# Single and combined edits to a helical minibinder against a DUF4252 domain-containing protein

## The target and the starting design

The target was a DUF4252 domain-containing protein from Flavobacterium; the sequence used may be one domain of it. The binder was a minibinder of 66 residues. Structures and outcomes alike were computed, and no laboratory measurement supports any statement about binding made here.

Target sequence: MKRQFIILGILFLFLCCTKKEKIDTFPFDEFVFAGEALHSVFCIKFTKSDTVYYQRIFPEPIENSYAVINLEEKAELNKLLRETNFEKFDTVYANNVIEDEQTYLINVSNLGKRKSIYLYAREAPKKLDRFIKSLGEIKGKLHFMPTNKKVDFGDLKSILPPPLPPMPVKKVN

Starting design: MLTARERLEIAFAKLREKYPKHKRLQRHLGMSLEKIANKVPEDLTDEQFDKIMEWYEDFIEENYVK

Modelled complex:
């Protein structure tokens, strides 16, 4: 009797552990976050895939990398994305007078609908600031490896420095 | 007398002075100068230089001035 109760208790704990491993679904088709610091521009792309793509756009050379997000990290990401409710924010929060502040771009795509939020300086609502911090913490857990895969990060025009104009280029031998 | 790089440096400095309070634009112009100065040929003609600078002025007007 006592051993049967212990065995049933162990099985119950095992079943609870397997339920905790349930995977939350990714809430969007694509989620792209881009940032500009003093001397760097980067972007990171999240999808339903467990492969996360990152690009350092500036300084040159452009560096592409990927990470495989694990189950626990993906669950944290999915929860964070669901809780933020990007649809209720304005498309621009900026103060162009303030010096040496970071710029961010949030692009959400779902079911053919797109939402873009541009942030400069300290004009973001507190909830967006907390989101950016939390996303940075999740990114910091990821292990990125180099890749040559070409990835479409979507429209980053609002955060990128001007592209090169049409012009003659140095000939390289 | 001036190299293509020196001409670009001077021209970009004048562009930054036109928008003294637009700090994001000033950072972006610094990044653009770093990129383009490494890619222009040494024998850049006056016409080619003028087209480059006109392109940047048009791009700034379209994307940074509202």
């Amino acid at each position: 009797m006592k051993r049967q109760f212990i065995i049933l208790g162990i099985l119950f704990l095992f079943l609870c552990c397997t339920k905790k491993e349930k995977i939350d679904t990714f809430p969007f088709d694509e989620f792209v976050f881009a940032g500009e610091a003093l001397h760097s521009v980067f972007c990171i792309k999240f999808t339903k895939s467990d492969t996360v793509y990152y690009q350092r756009i500036f300084p040159e050379p452009i560096e592409n990398s990927y990470a495989v997000i694990n189950l626990e990290e993906k669950a944290e990401l999915n929860k964070l994305l669901r809780e933020t409710n990007f649809e209720k924010f304005d498309t621009v929060y900026a103060n162009n007078v303030i010096e040496d502040e970071q710029t961010y771009l949030i692009n959400v795509s779902n079911l053919g609908k797109r939402k873009s939020i541009y942030l400069y300086a300290r004009e973001a609502p507190k909830k967006l600031d907390r989101f950016i911090k939390s996303l940075g913490e999740i990114k910091g857990k990821l292990h990125f490896m180099p890749t040559n895969k070409k990835v479409d990060f979507g429209d980053l025009k609002s955060i990128l420095p001007p592209p090169l104009p049409p012009m003659p280029v140095k000939k390289v031998n | 007398m001036l190299t293509a790089r020196e001409r670009l440096e001077i021209a970009f400095a004048k562009l930054r002075e036109k928008y003294p309070k637009h700090k994001r634009l000033q950072r972006h112009l610094g990044m653009s100068l770093e990129k383009i100065a490494n890619k222009v040929p040494e024998d850049l003609t006056d016409e080619q230089f003028d087209k480059i600078m006109e392109w940047y002025e048009d791009f700034i007007e379209e994307n940074y001035v509202k």

The starting design sat on two different surfaces of the target. Its second helix lay against the strands, where the target offered charged and polar residues (E36, E60, T103, Y118) beside hydrophobic ones (V41, F58). Binder R27 formed a salt bridge with target E36, binder K39 formed another with target E60, and binder M31 sat among E36, H39, V41, F58 and P161. The third helix faced the target's proline-rich loop, roughly P161 to P168, and met it with W55, Y56, F59 and Y64. The loop between these helices lay near the far end of that segment.

Each variant below was compared with the template, meaning the best design up to that point.

## E42D

E42 lies in the binder's loop between helices 2 and 3, and in the template it had no lasting contact with the target. The edit shortened the side chain by one carbon and kept its negative charge. E42D, within the binding region of the binder, was predicted to have a neutral influence on binding to the target, and the template stayed as it was. D42 only grazed target K170. An acid near a lysine is reasonable chemistry, but so slight a contact probably adds little.

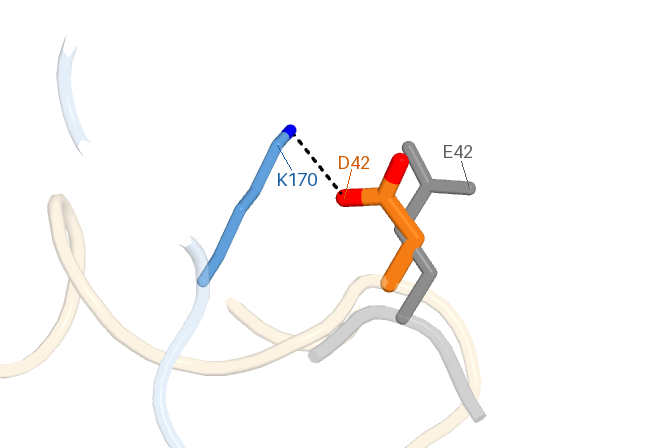
Close-up of E42D near target K170, with the old side chain in gray, the new one in orange and the target's residues in blue. The close-ups each come from a single predicted structure, whose polar contacts are dashed; some don't hold up in repeat predictions, and the text doesn't count them.

## Q48R

Q48, on helix 3, rested against target P168. The edit replaced this neutral polar side chain with a longer, positively charged one. Regarding the target, the Q48R variant was predicted to be a worse binder than the template, which was kept. R48 did gain contacts: its side chain hydrogen-bonded to the backbone of P168 and packed against V169. Elsewhere, however, R24 lost its hydrogen bond to the backbone of S158, P41 came away from P168, and I52 came away from M167. The likely reason is that fitting the larger side chain cost more in neighboring contacts than it returned.

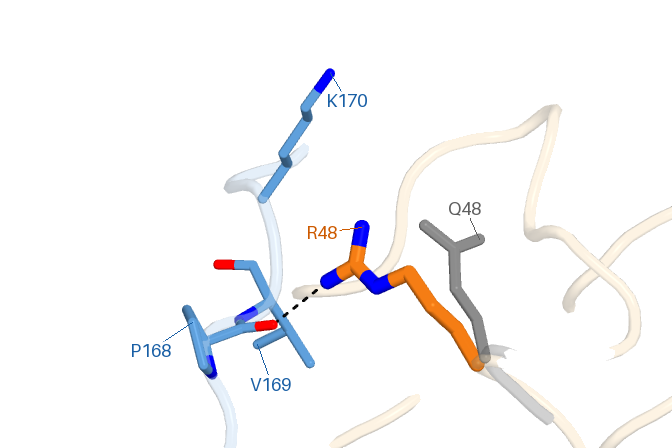
Close-up of Q48R with target residues P168, V169 and K170.

## R24N, E34K and K39R

Three helix 2 residues changed at once. R24 packed against target T103, Y118 and Y120 and hydrogen-bonded to Y118 and to the backbone of S158. E34 packed against F58. K39 held its salt bridge with E60, touched L164 and paired backbone to backbone with K170. The variant looked, honestly, like a large step backward in predicted binding, and none of the edits was carried forward. The model did not place the complex reliably enough for new contacts to be read. Asparagine is shorter than arginine and uncharged, so lost reach at position 24 may have contributed, but the three effects cannot be separated.

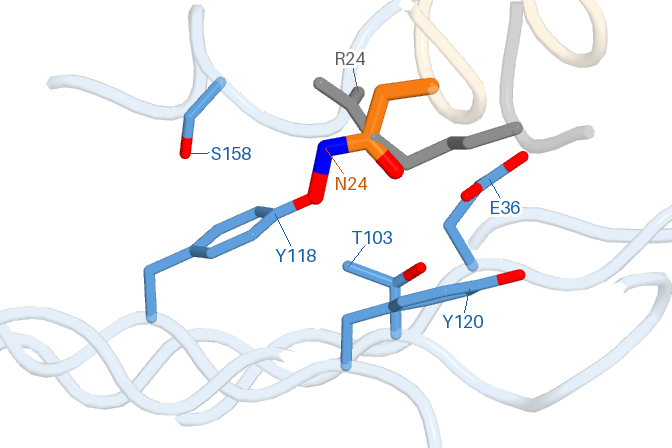
Close-up of R24N with target residues E36, T103, Y118, Y120 and S158.

## Y56R

Y56, on helix 3, packed against target P165 in the proline-rich loop. The edit exchanged its aromatic ring for a flexible, charged chain. Y56R, within the binding region, was predicted to disfavor binding to the target strongly, and the template kept its tyrosine. No dependable pose was obtained, so the contacts of R56 are unknown. A plausible reason is the loss of an aromatic surface that suits proline, together with the placing of a charge where the surroundings are largely hydrophobic.

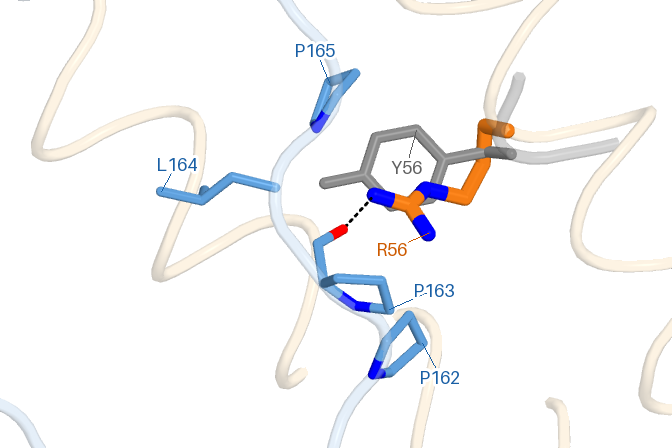
Close-up of Y56R with target residues P162, P163, L164 and P165.

## F59Y

F59, also on helix 3, packed against target P162 and P163. The edit kept the ring and added a hydroxyl group. Regarding the target, the F59Y variant was predicted to be about as good a binder as the template, which was left unchanged. The binder shifted in its pose. Y59 packed against P162, L164 and P165, and its side chain hydrogen-bonded to the backbone of P162. K35 reached L164, while K39 reached M167 and formed a backbone pairing with K171. Against this, R24 lost its hydrogen bonds to Y118 and S158, and H28 lost its packing on P162. These gains and losses may roughly have canceled.

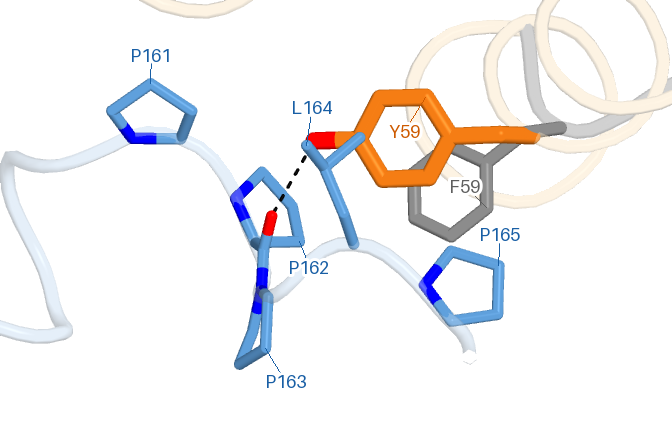
Close-up of F59Y with target residues P161, P162, P163, L164 and P165, the old binder laid onto the new pose.

## R24L, E34D and P41R

This variant returned to R24, with its contacts to T103, Y118, Y120 and S158, and to E34, which packed against F58. It also changed P41, a loop residue resting on target P168. The edits put a hydrophobic side chain at 24, a shorter acid at 34 and a positive charge at 41. Honestly, the combination looked like a step backward in the predictions, and the template was retained. No trustworthy pose showed where the new side chains went. Leucine cannot form the hydrogen bonds that R24 made, which may be part of the explanation, but the effect cannot be assigned to one edit.

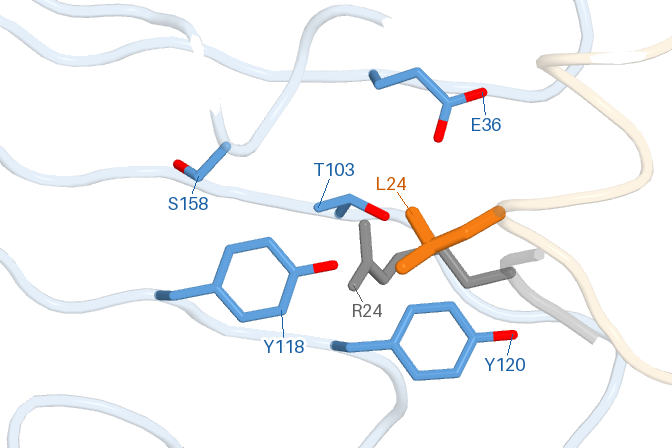
Close-up of R24L with target residues E36, T103, Y118, Y120 and S158.

## M31V

M31, on helix 2, was the binder's main hydrophobic contact with the strands, packing against target E36, H39, V41, F58 and P161. The edit substituted a shorter, branched side chain. M31V, within the binding region, was predicted to disfavor binding to the target, and methionine stayed in the template. V31 kept only P161. In addition, K35 lost its packing on E60 and P41 its packing on P168. Valine is probably too short to fill the space that methionine occupied.

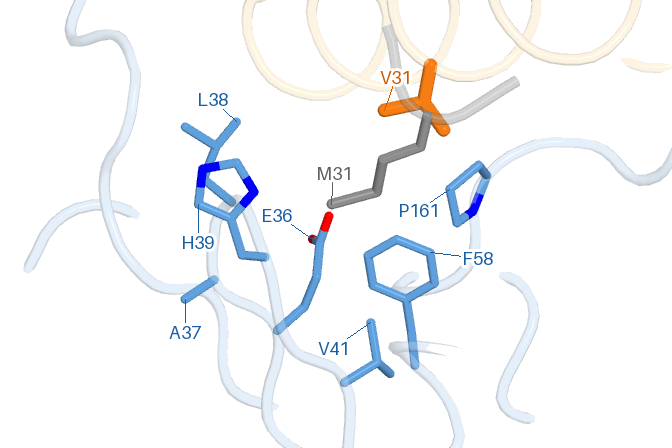
Close-up of M31V with target residues E36, A37, L38, H39, V41, F58 and P161.

## S32A, V40L and W55K

S32, on helix 2, made only marginal contact with target P161 and P162. V40, in the loop, packed against M167. W55, on helix 3, covered P163, P165 and P166. The edits removed a hydroxyl, enlarged a hydrophobic residue and replaced a large aromatic with a lysine. Regarding the target, this variant was predicted to be a far worse binder than the template, which did not change. The complex was again modelled without a reliable arrangement. Losing the broad ring of W55 from a proline-rich surface is a likely contributor, though the other two edits cannot be excluded.

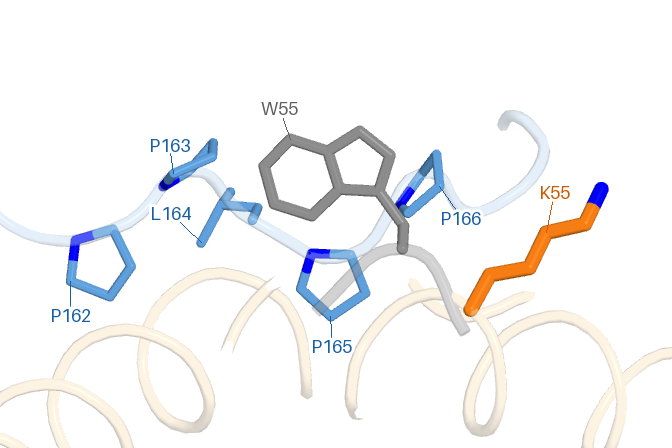
Close-up of W55K with target residues P162, P163, L164, P165 and P166.

## H22F, K23A and Q48T

H22, in the loop before helix 2, lightly touched target N96. K23, at the start of that helix, packed against E99 and formed a salt bridge with it. Q48 rested on P168. The edits introduced an aromatic at 22, removed a charged side chain at 23 and shortened a polar one at 48. Honestly, this looked like a large step backward in predicted binding, and all three original residues were kept. No contacts could be read with confidence. Alanine cannot replace the salt bridge of K23, which may have mattered, but the edits were not tested apart.

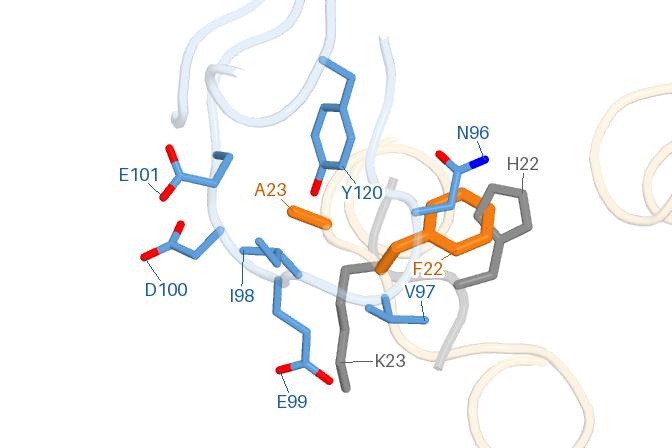
Close-up of K23A and H22F with target residues N96, V97, I98, E99, D100, E101 and Y120.

## F59L

Position 59 was changed again, from the template's phenylalanine, which packed against P162 and P163. Leucine is also hydrophobic but has no ring. F59L, within the binding region, was predicted to disfavor binding to the target, and F59 remained. L59 kept P162 and lost P163, while K35 gained contact with L164. Since tyrosine had been tolerated here, the aromatic ring seems to matter more than hydrophobicity alone.

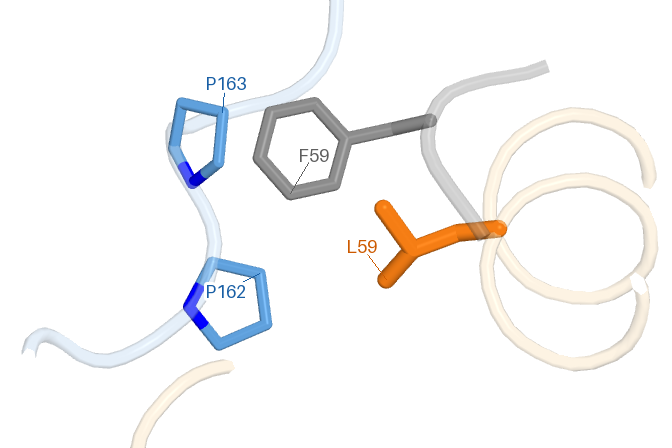
Close-up of F59L with target residues P162 and P163.

## R24M, N38R and W55V

R24 again stood to lose its contacts with T103, Y118, Y120 and S158, this time to methionine. N38, on helix 2, only brushed target K170, and W55 packed against P163, P165 and P166. Regarding the target, the variant was predicted to be a far worse binder than the template, which was kept. The pose was too uncertain to interpret. Valine offers far less surface than tryptophan, and arginine at 38 would place a positive charge near K170. Either could have hurt, as could the loss of R24.

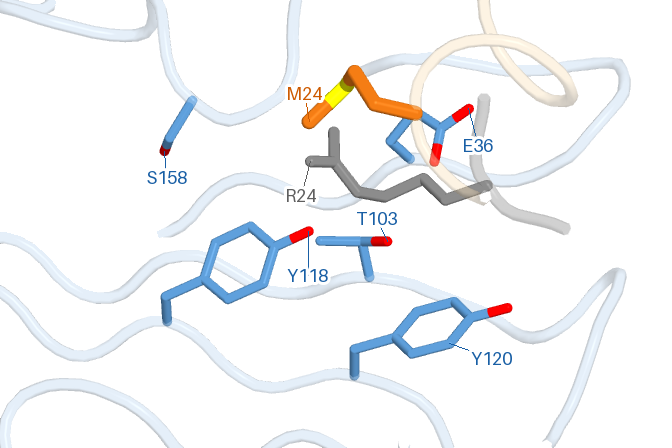
Close-up of R24M with target residues E36, T103, Y118, Y120 and S158.

## Y56F

Y56 packed against target P165. This edit kept the ring and removed only the hydroxyl. Honestly, the Y56F variant looked like a wash in the predictions, and the template kept tyrosine. The pose shifted, and F56 packed against L164 instead. K23 gained a salt bridge with D100, K35 reached L164 and K39 reached M167, whereas H28 lost P162 and M31 lost E36 and V41. Set beside the Y56R result, this suggests that the ring is what matters at 56 and that the hydroxyl is dispensable.

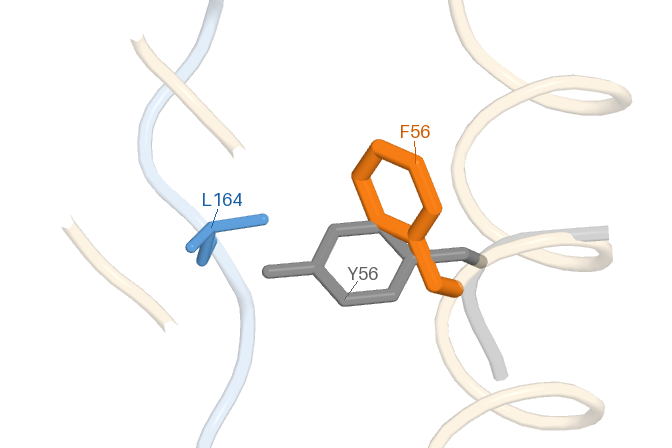
Close-up of Y56F with target residue L164, the old binder laid onto the new pose.

## N63D

N63, near the end of helix 3, made slight contact with target K157. The edit gave a side chain of almost the same size a negative charge. N63D, within the binding region, was predicted to disfavor binding to the target strongly, and asparagine was retained. No reliable pose was available. An acid beside a lysine would ordinarily be expected to help, so the known contacts do not explain this result.

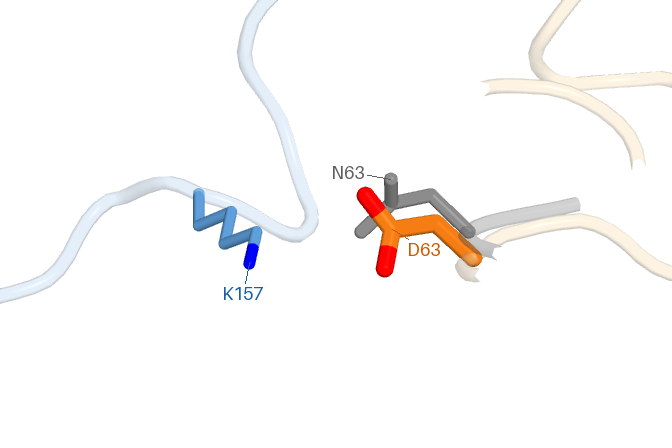
Close-up of N63D with target residue K157, the variant laid onto the earlier design's pose.

## K39R, V40A and F59Y

K39 formed a salt bridge with E60, packed against L164 and paired through its backbone with K170. V40 packed against M167, and F59 against P162 and P163. The edits kept the positive charge at 39, trimmed the hydrophobic side chain at 40 and added a hydroxyl at 59. Regarding the target, this variant was predicted to be a far better binder than the template, so all three edits were carried forward. R39 preserved every contact of K39, and Y59 those of F59. A40 only skimmed M167, P168 and K170. K35 gained L164 and P41 gained K170, while I36 lost L164. The smaller residue at 40 may have let the loop settle closer to the target, but only F59Y had been tested alone, with no clear effect, so the credit remains shared.

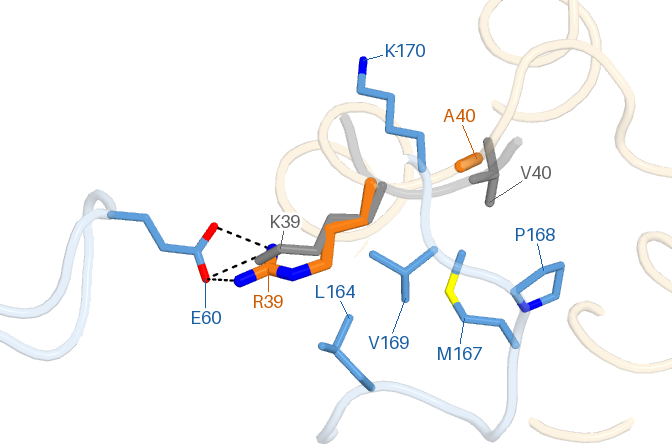
Close-up of K39R and V40A with target residues E60, L164, M167, P168, V169 and K170.

## Y64F

Y64, near the end of helix 3, packed against target P162. The edit removed its hydroxyl and kept the ring. Honestly, the Y64F variant looked like a step backward in predicted binding from the new template, which kept tyrosine. F64 had no steady contact with the target. The hydroxyl may help to hold the ring in place, though no hydrogen bond to the target had been seen there.

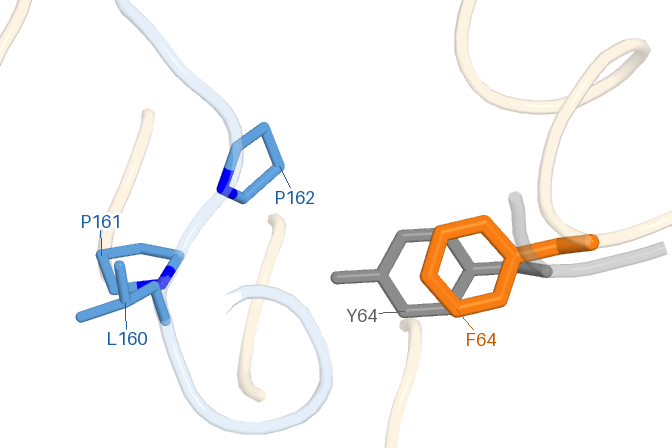
Close-up of Y64F with target residues L160, P161 and P162.

## R39Y

R39, now part of the template, formed the salt bridge with E60, packed against L164 and paired through its backbone with K170. The edit replaced its charge with a neutral aromatic ring. R39Y, within the binding region, was predicted to disfavor binding to the target strongly, and arginine stayed. Y39 hydrogen-bonded to E60, packed against E60 and L164, and kept the backbone pairing. K35 even gained a salt bridge with E60 and I36 regained L164, but P41 lost K170 and L44 lost P168. A positive charge at 39 probably suits E60 better than a neutral ring does, although the contacts alone do not account for so large a drop.

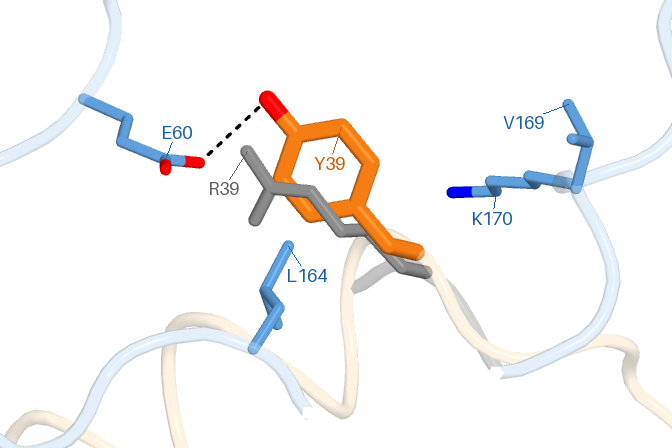
Close-up of R39Y with target residues E60, L164, V169 and K170.

## I36V

I36, on helix 2, packed against target P165 and M167. The edit removed one carbon from a branched hydrophobic side chain. Regarding the target, the I36V variant was predicted to be a better binder than the template, and V36 was carried forward. V36 kept both contacts, and K35 lost its packing on L164. Valine may simply fit this position more easily, but the listed contacts do not show why it should be better.

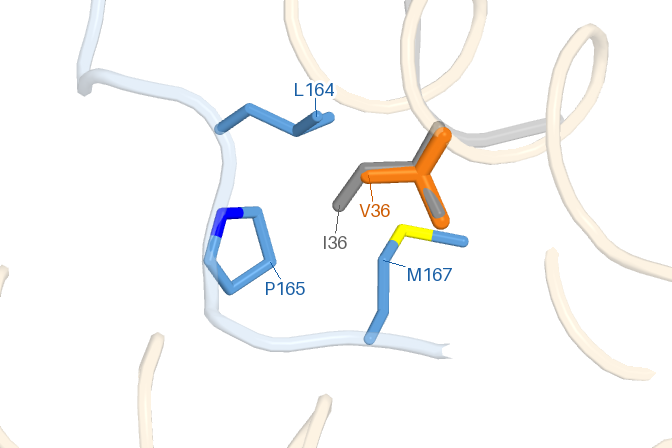
Close-up of I36V with target residues L164, P165 and M167.

## The final design

The best design overall was this last variant, which carried I36V, K39R, V40A and F59Y.

Final design: MLTARERLEIAFAKLREKYPKHKRLQRHLGMSLEKVANRAPEDLTDEQFDKIMEWYEDYIEENYVK

It was predicted to bind far better than the starting design, with a confidently modelled interface. In it, R27 formed a salt bridge with E36 and hydrogen bonds to T103 and the backbone of E101. H28 hydrogen-bonded to E36 and to the backbone of I159 and L160, and N63 now hydrogen-bonded to K157.

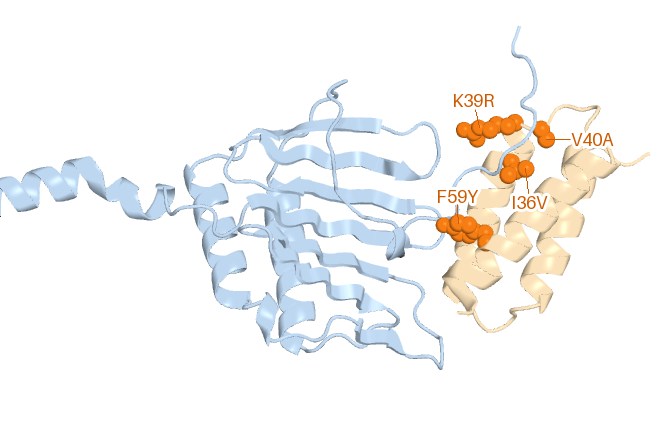
The whole final complex, with the target in pale blue, the binder in pale orange and the side chains that differ from the start as orange spheres.

## What this target wants from a binder

The predictions favor a binder that treats the two surfaces differently. Against the proline-rich loop they favor aromatic side chains. Position 56 accepted tyrosine or phenylalanine but not arginine, and position 59 accepted either aromatic but lost ground with leucine. Position 64 favored tyrosine over phenylalanine. Tryptophan at 55 covers the most prolines, and both variants that replaced it fared far worse, but always alongside other edits.

Against the strands, the predictions favor positive side chains facing the target's acids. Arginine at 39 answers E60, and tyrosine there was much worse; lysine also makes the salt bridge, and its exchange for arginine was never tested alone. R27 faces E36 but was never varied. R24 looks worth keeping for its hydrogen bonds to Y118 and S158, with the caution that every edit there came with others. Between these polar contacts, position 31 favors a long, flexible hydrophobic residue such as methionine over valine.

Where helix 2 meets the loop, smaller side chains seem to suit: valine at 36 was favored by itself, and alanine at 40 only as part of a successful combination. Things to avoid are a charge at 56, an acid at 63, and arginine at 48, where new contacts came at the expense of old ones. That last case holds a general lesson: a contact gained by one residue is worth little if its neighbors lose theirs.